# Nanobody interface with a Gemmatimonadota cupin domain-containing protein

Target, a cupin domain-containing protein from a Gemmatimonadota bacterium: MDHPISTPQHLAKLVDYQDGSVVSRVLFRGPGGTITLFAFAEGQGLSEHTNPNDAVVQILDGEVSIRIAETIHHVEEGGVLHLPPSVPHALLEGAPFKMLLTLLKVPPRED

Starting nanobody, numbered sequentially along the chain: EVQLVESGGGVVQPGGSLRLSCVASRIKLRIFEVAWYRQTPGNQRDWLATIEQSGGTDYADSVKGRFTVSRDNAKNTVYLQMNSLRPEDTALYYCRDEVWDYWGQGTLVTVSS

Predicted starting complex, target first:
Amino acid sequence: MDHPISTPQHLAKLVDYQDGSVVSRVLFRGPGGTITLFAFAEGQGLSEHTNPNDAVVQILDGEVSIRIAETIHHVEEGGVLHLPPSVPHALLEGAPFKMLLTLLKVPPRED
Amino acid sequence: EVQLVESGGGVVQPGGSLRLSCVASRIKLRIFEVAWYRQTPGNQRDWLATIEQSGGTDYADSVKGRFTVSRDNAKNTVYLQMNSLRPEDTALYYCRDEVWDYWGQGTLVTVSS
Repeated sequence: MDHPISTPQHLAKLVDYQDGSVVSRVLFRGPGGTITLFAFAEGQGLSEHTNPNDAVVQILDGEVSIRIAETIHHVEEGGVLHLPPSVPHALLEGAPFKMLLTLLKVPPRED
Repeated sequence: EVQLVESGGGVVQPGGSLRLSCVASRIKLRIFEVAWYRQTPGNQRDWLATIEQSGGTDYADSVKGRFTVSRDNAKNTVYLQMNSLRPEDTALYYCRDEVWDYWGQGTLVTVSS
């Protein structure tokens, strides 16, 4: 029976690689956004897409190349990168990595 | 680019059953947490059910025992099986990717007396 994380945990230990796969676990979800932990096995990535929200990626294990628009950023363990809203981005395939994704939701527009 | 499309809604008598589908394009639902919500006019969207990437499920009290969420990774599809439907289940039903906050446009379920 799963419980919310309410005691200190080691982030990288909360998720394990699965061969040929991407594993994800939502750590927190609220009105202001989500925090999700991922483990990408070798050869796994995330194809190019856009999102209207700000996202922040933190690499917890391994390394990954992240394309934002036409620029490729190489992010090593301990690195952080902002994914700007509405700008295409992709997580490129390569070596295994673990990351923490924080999605910061844009408030609804008022008229 | 990323689209979630719900289908399977319709008109059903009280006590009937429907199965809703949520199909995604340009993003693989198998690697995310996906949830179902419903909305009546003038109200907020209400959470109903979640299926985690691991396969674990959770349900709102109002639908527990009547609704079942499931996933078919080969078809990039999440399902909501709705049994023992009641007039108060009449709503627009949405699926949502809980990680990236993508929503479908909804499928209408009407439980007519």

All structures and effects on binding described here come from computation rather than measurement.

## Loop contacts with the target's strands

Round 1 replaced binder E98→N in CDR3, which was predicted to be advantageous. The glutamate had formed a salt bridge with target R29, whereas the neutral asparagine only grazed R29 and T34. The contacts did not explain the gain, but this charge pair appeared dispensable. N98 entered the working design.

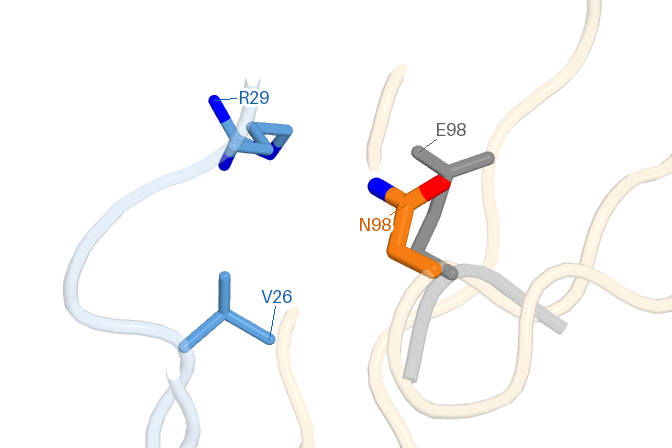
E98→N near target V26 and R29, with the old side chain gray, the new one orange and target residues blue. These views use one predicted model apiece and draw its polar contacts as dashes; only those that persist from model to model count as bonds in the text.

In round 2, I31→L in CDR1 was predicted to be severely damaging and was dropped. The isoleucine had rested against target V22 and made a backbone hydrogen bond to S24. With leucine, no reliable binding pose emerged. Both residues are hydrophobic, so isoleucine's β-branched shape may have mattered for holding the backbone against this strand.

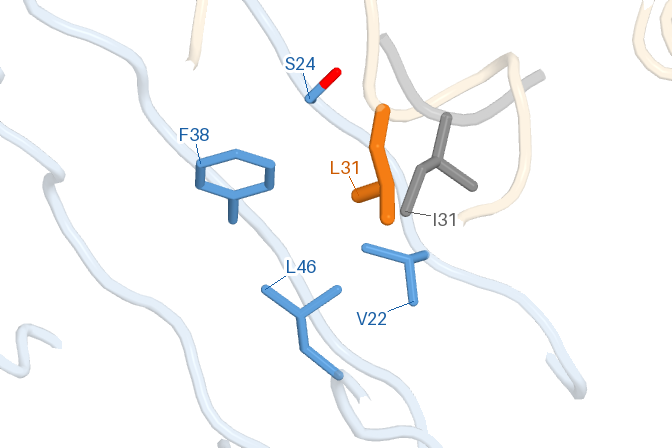
I31→L with target V22, S24, F38 and L46.

Round 3 combined E33→Y in CDR1 with W100→K in CDR3, a pair predicted to be highly damaging. E33 had touched target V26 and formed a salt bridge with R29. W100 had nestled among target L46, H49, N51, H89, L101 and L103, with a backbone hydrogen bond to N51. The variant could not be placed with confidence and was discarded. Losing the salt bridge or putting a charge into a partly hydrophobic pocket could each have been responsible.

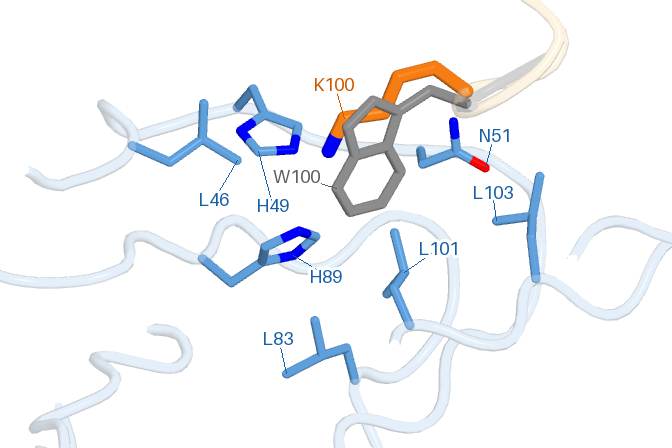
W100→K laid onto the earlier design's pose, among target L46, H49, N51, L83, H89, L101 and L103.

## Backbone contacts and the periphery

Q53→K in CDR2 and Y102→T in CDR3, tested together in round 4, were predicted to be very damaging. Q53 had hydrogen-bonded to the backbone of target V22, and Y102 to that of T50. No dependable pose remained, and the effects could not be separated. Neither replacement was kept.

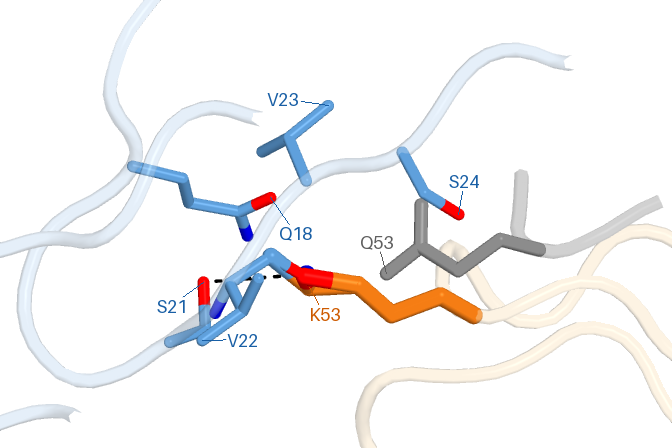
Q53→K beside target Q18, S21, V22, V23 and S24.

Round 5 made Y102→H alone, and the prediction was that it was damaging. Histidine hydrogen-bonded to target N51 instead of the T50 backbone, while binder E33 came near the like-charged target D2. The smaller ring may have lacked the reach for the original bond. Tyrosine stayed.

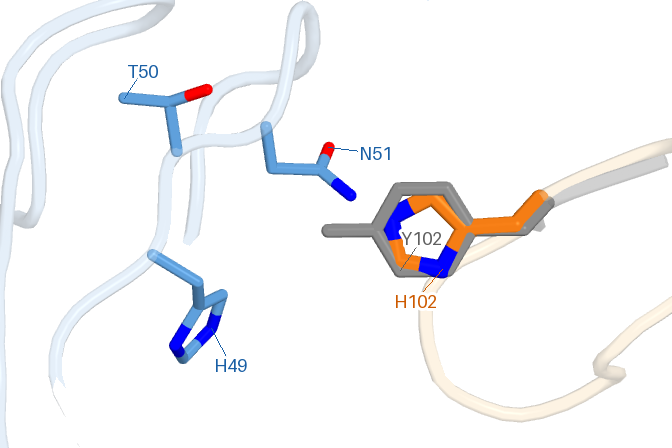
Y102→H with target H49, T50 and N51.

The CDR2 replacement D58→E in round 6 was predicted to be tolerated, with no real change. Both acids lay against target M1, so the extra methylene seemed to add nothing. The working design retained D58.

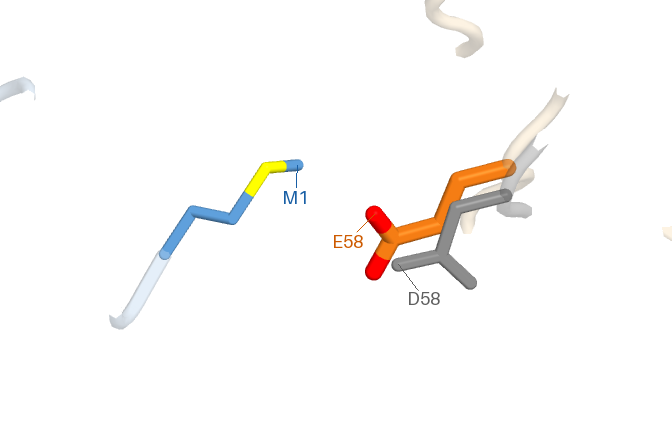
D58→E next to target M1.

For Y102→S, in round 7, the predicted effect was severely damaging. The tyrosine's bond to the target T50 backbone gave way to an uncertain pose, and serine was rejected. Taken with histidine, this suggested that a polar group was insufficient without tyrosine's length and ring.

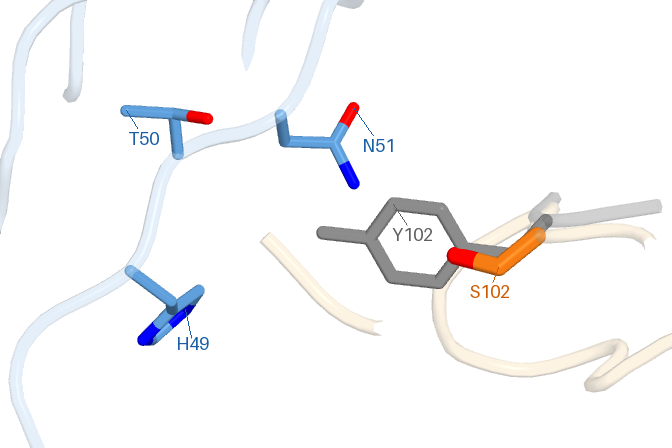
Y102→S with target H49, T50 and N51.

Round 8 tried Q53→I, which was predicted to be highly damaging and was not retained. Isoleucine has no amide with which to reproduce glutamine's hydrogen bond to the target V22 backbone, a plausible reason why no convincing pose was found.

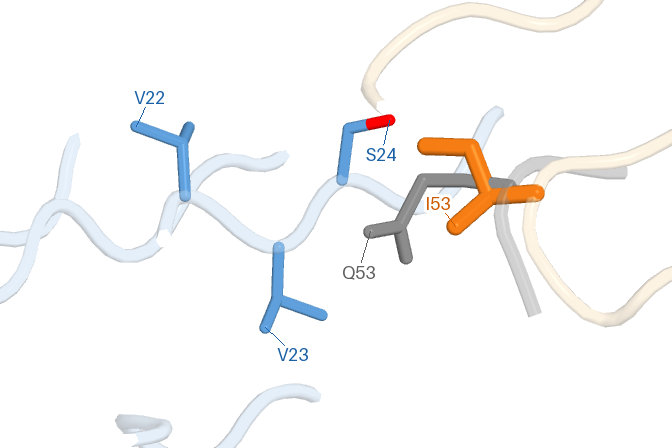
Q53→I along target V22, V23 and S24.

## CDR3 and the surface around target R29

Round 9 paired R96→M with W100→L in CDR3, and together they were predicted to be advantageous. R96 had sat near the like-charged target K105, whereas methionine lay against R29. Leucine kept the backbone hydrogen bond to target N51 but gave up tryptophan's extensive packing. Elsewhere, binder F32 reached target L46 and binder N98 settled against R29, while E33 lost its salt bridge. Neither replacement could be credited alone, though a pocket-filling ring was evidently not essential. Both joined the working design.

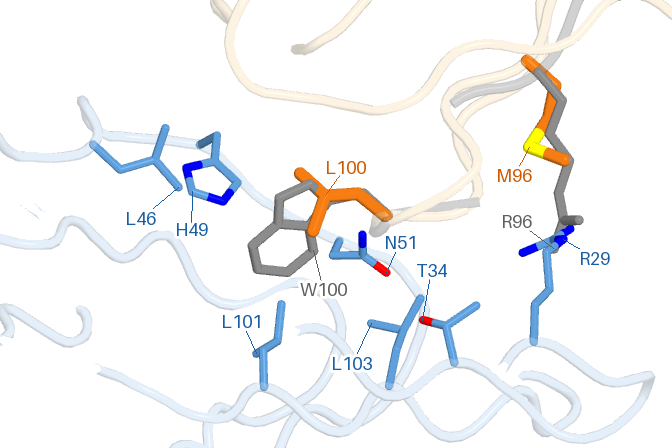
R96→M and W100→L with target R29, T34, L46, H49, N51, L101 and L103.

Binder V99→P, in round 10, was predicted to be damaging. Valine had packed against target T36 and F38. Proline kept T36 and the backbone hydrogen bond to T34, but exchanged F38 for V26. The lost aromatic contact may have been costly in this setting, and valine remained.

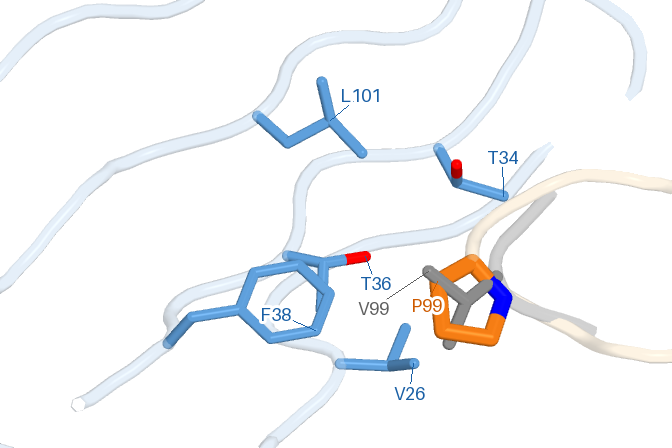
V99→P with target V26, T34, T36, F38 and L101.

Round 11 made the reversal N98→E, which was predicted to be damaging. Glutamate regained the salt bridge with target R29 but lost asparagine's backbone hydrogen bond to it. Binder R26 picked up a bond to the target E48 backbone, and F32 left L46. As in round 1, asparagine fared better than the complementary charge, so it stayed.

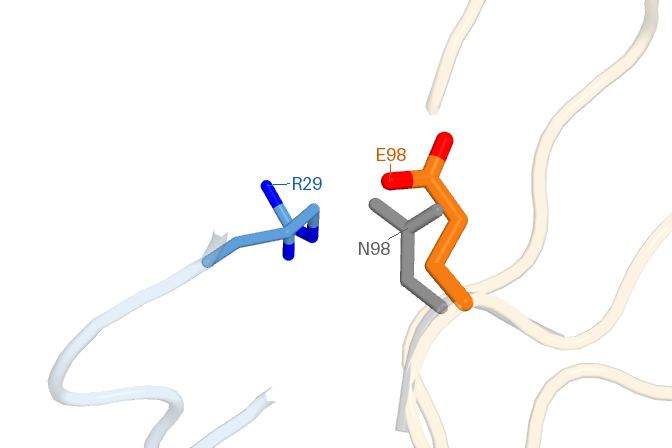
N98→E beside target R29.

A damaging effect was also predicted for N98→F in round 12. Phenylalanine preserved the packing and backbone bond with target R29 and reached M1, while binder R26 and Q53 gained bonds to the backbones of target E48 and S24. These added contacts did not account for the decline, though the position may simply have suited a smaller residue. N98 was kept.

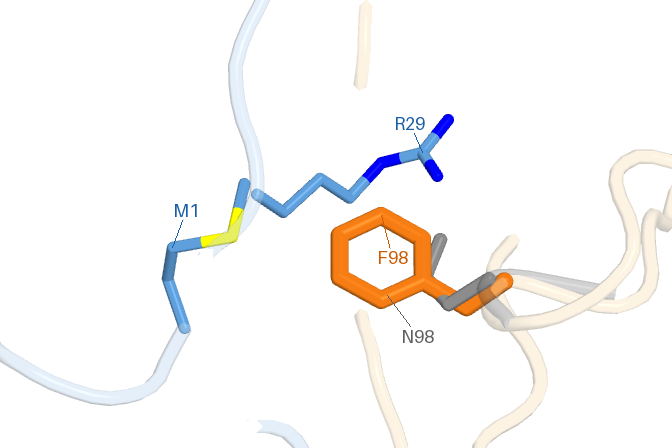
N98→F with target M1 and R29.

In round 13, K28→P in CDR1 together with V99→P was predicted to be advantageous. K28 had made no lasting contact, but P28 packed against target L46, which binder F32 no longer touched. P99 made the same contacts as in round 10, where it had been unfavorable alone. The benefit therefore appeared to depend on P28, perhaps through its nonpolar contact or a stiffer loop. Both prolines were carried forward.

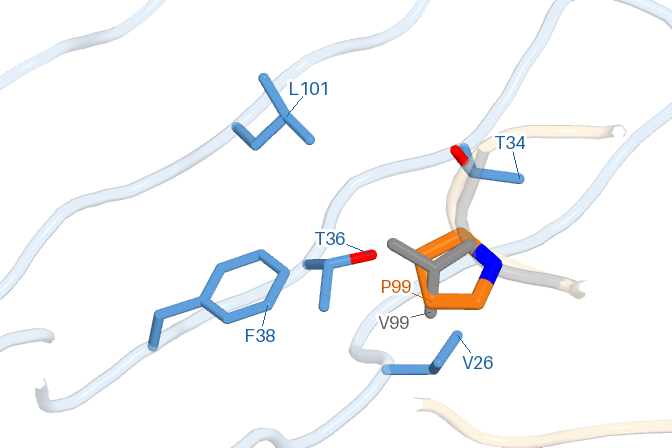
V99→P among target V26, T34, T36, F38 and L101.

Round 14 reverted M96→R, and this was predicted to be advantageous. The residue left target R29 and again lay near the like-charged K105. Binder E33 recovered its salt bridge with R29, while N98 lost its hydrogen bonds and D101 its salt bridge to that arginine. Pairing R29 with E33 may have outweighed these costs. R96 returned to the working design, which also cast doubt on methionine's contribution in round 9.

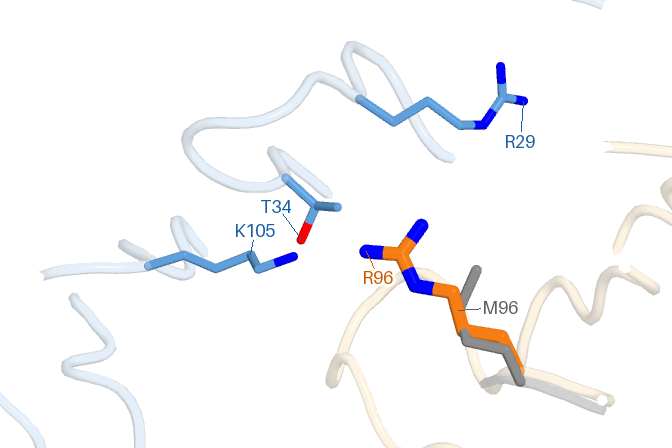
M96→R with target R29, T34 and K105.

## The target's T50–N51 loop and the CDR2 edge

The round 15 pair, L100→I and Y102→D, was predicted to be severely damaging and was set aside. L100 had made a backbone hydrogen bond to target N51, and Y102 had bonded to the T50 backbone. The variant had no trustworthy pose. Earlier results made the loss of tyrosine a likely cause, but isoleucine's effect was not isolated.

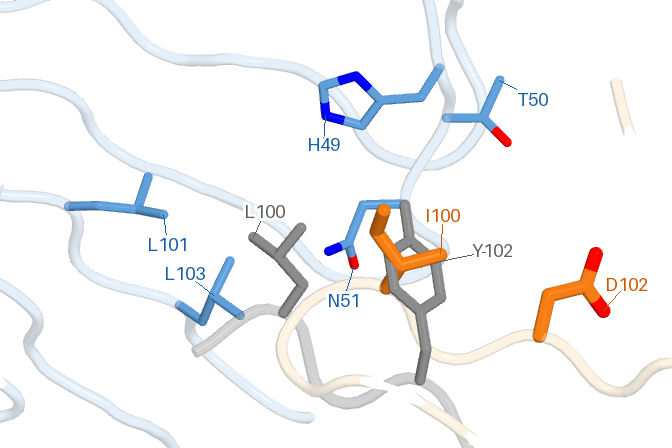
L100→I and Y102→D with target H49, T50, N51, L101 and L103.

Round 16 removed a charge with D58→N, a replacement predicted to be tolerated but essentially neutral. Neither residue made a persistent contact with the target, consistent with a peripheral position. D58 was left in place.

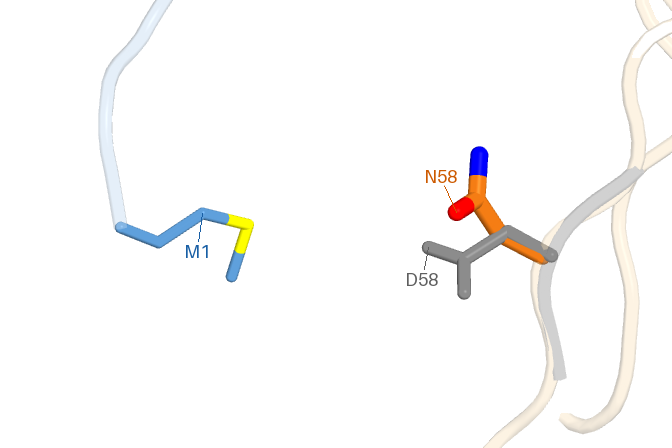
D58→N near target M1.

In round 17, Q53→L was predicted to be highly damaging. Leucine still packed against target V23 and S24, but lost glutamine's hydrogen bonds to the backbones of V22 and S24. As with isoleucine, nonpolar bulk seemed unable to substitute for the amide. Q53 was retained.

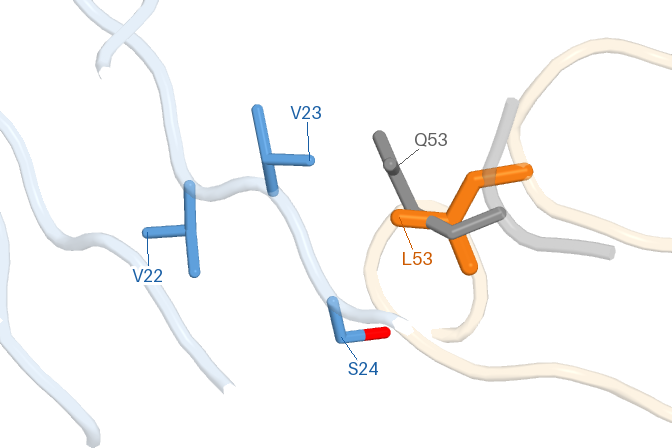
Q53→L along target V22, V23 and S24.

## The resulting interface

The best design overall came from round 14 and differed from the start by K28→P, E98→N, V99→P and W100→L. It was predicted to be a large improvement, with a confidently modelled interface.

Final sequence: EVQLVESGGGVVQPGGSLRLSCVASRIPLRIFEVAWYRQTPGNQRDWLATIEQSGGTDYADSVKGRFTVSRDNAKNTVYLQMNSLRPEDTALYYCRDNPLDYWGQGTLVTVSS

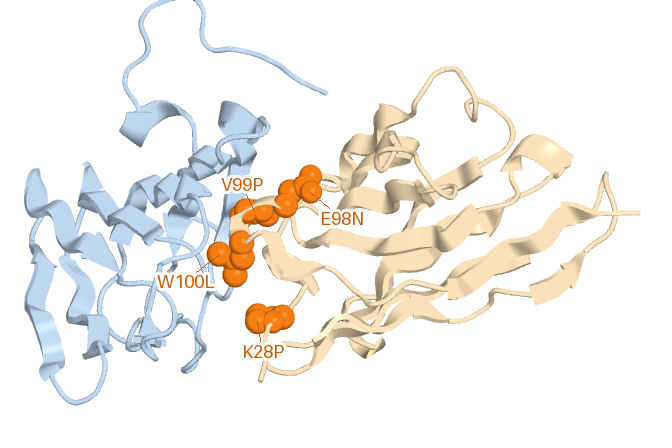
The whole final complex, with the target pale blue, the binder pale orange and the side chains that differ from the start as orange spheres.

## What the target wants from a binder

The predictions favored an interface held along the target's V22–S24 strand and its T50–N51 loop. At the strand, they favored β-branched isoleucine at binder position 31 and the glutamine amide at 53. At the loop, they favored tyrosine at 102 and leucine at 100, whose backbone bond to N51 persisted without tryptophan's bulk.

Around target R29, the preferred arrangement combined binder E33 as the salt-bridge partner, R96, and a small neutral amide at 98. Binder P28 on target L46 and P99 on V26 and T36 were favored together. Binder F32 on target F38 and D101 on K105 completed the modelled interface but were never varied, and position 58 was indifferent to conservative changes.

The predictions argued against leucine at binder position 31, aliphatic residues at 53, smaller residues at 102, glutamate or phenylalanine at 98, and P99 without P28. Lysine at 53 or 100 and tyrosine at 33 were suspect, but appeared only in pairs. An extra contact or a matching charge did not by itself improve predicted binding.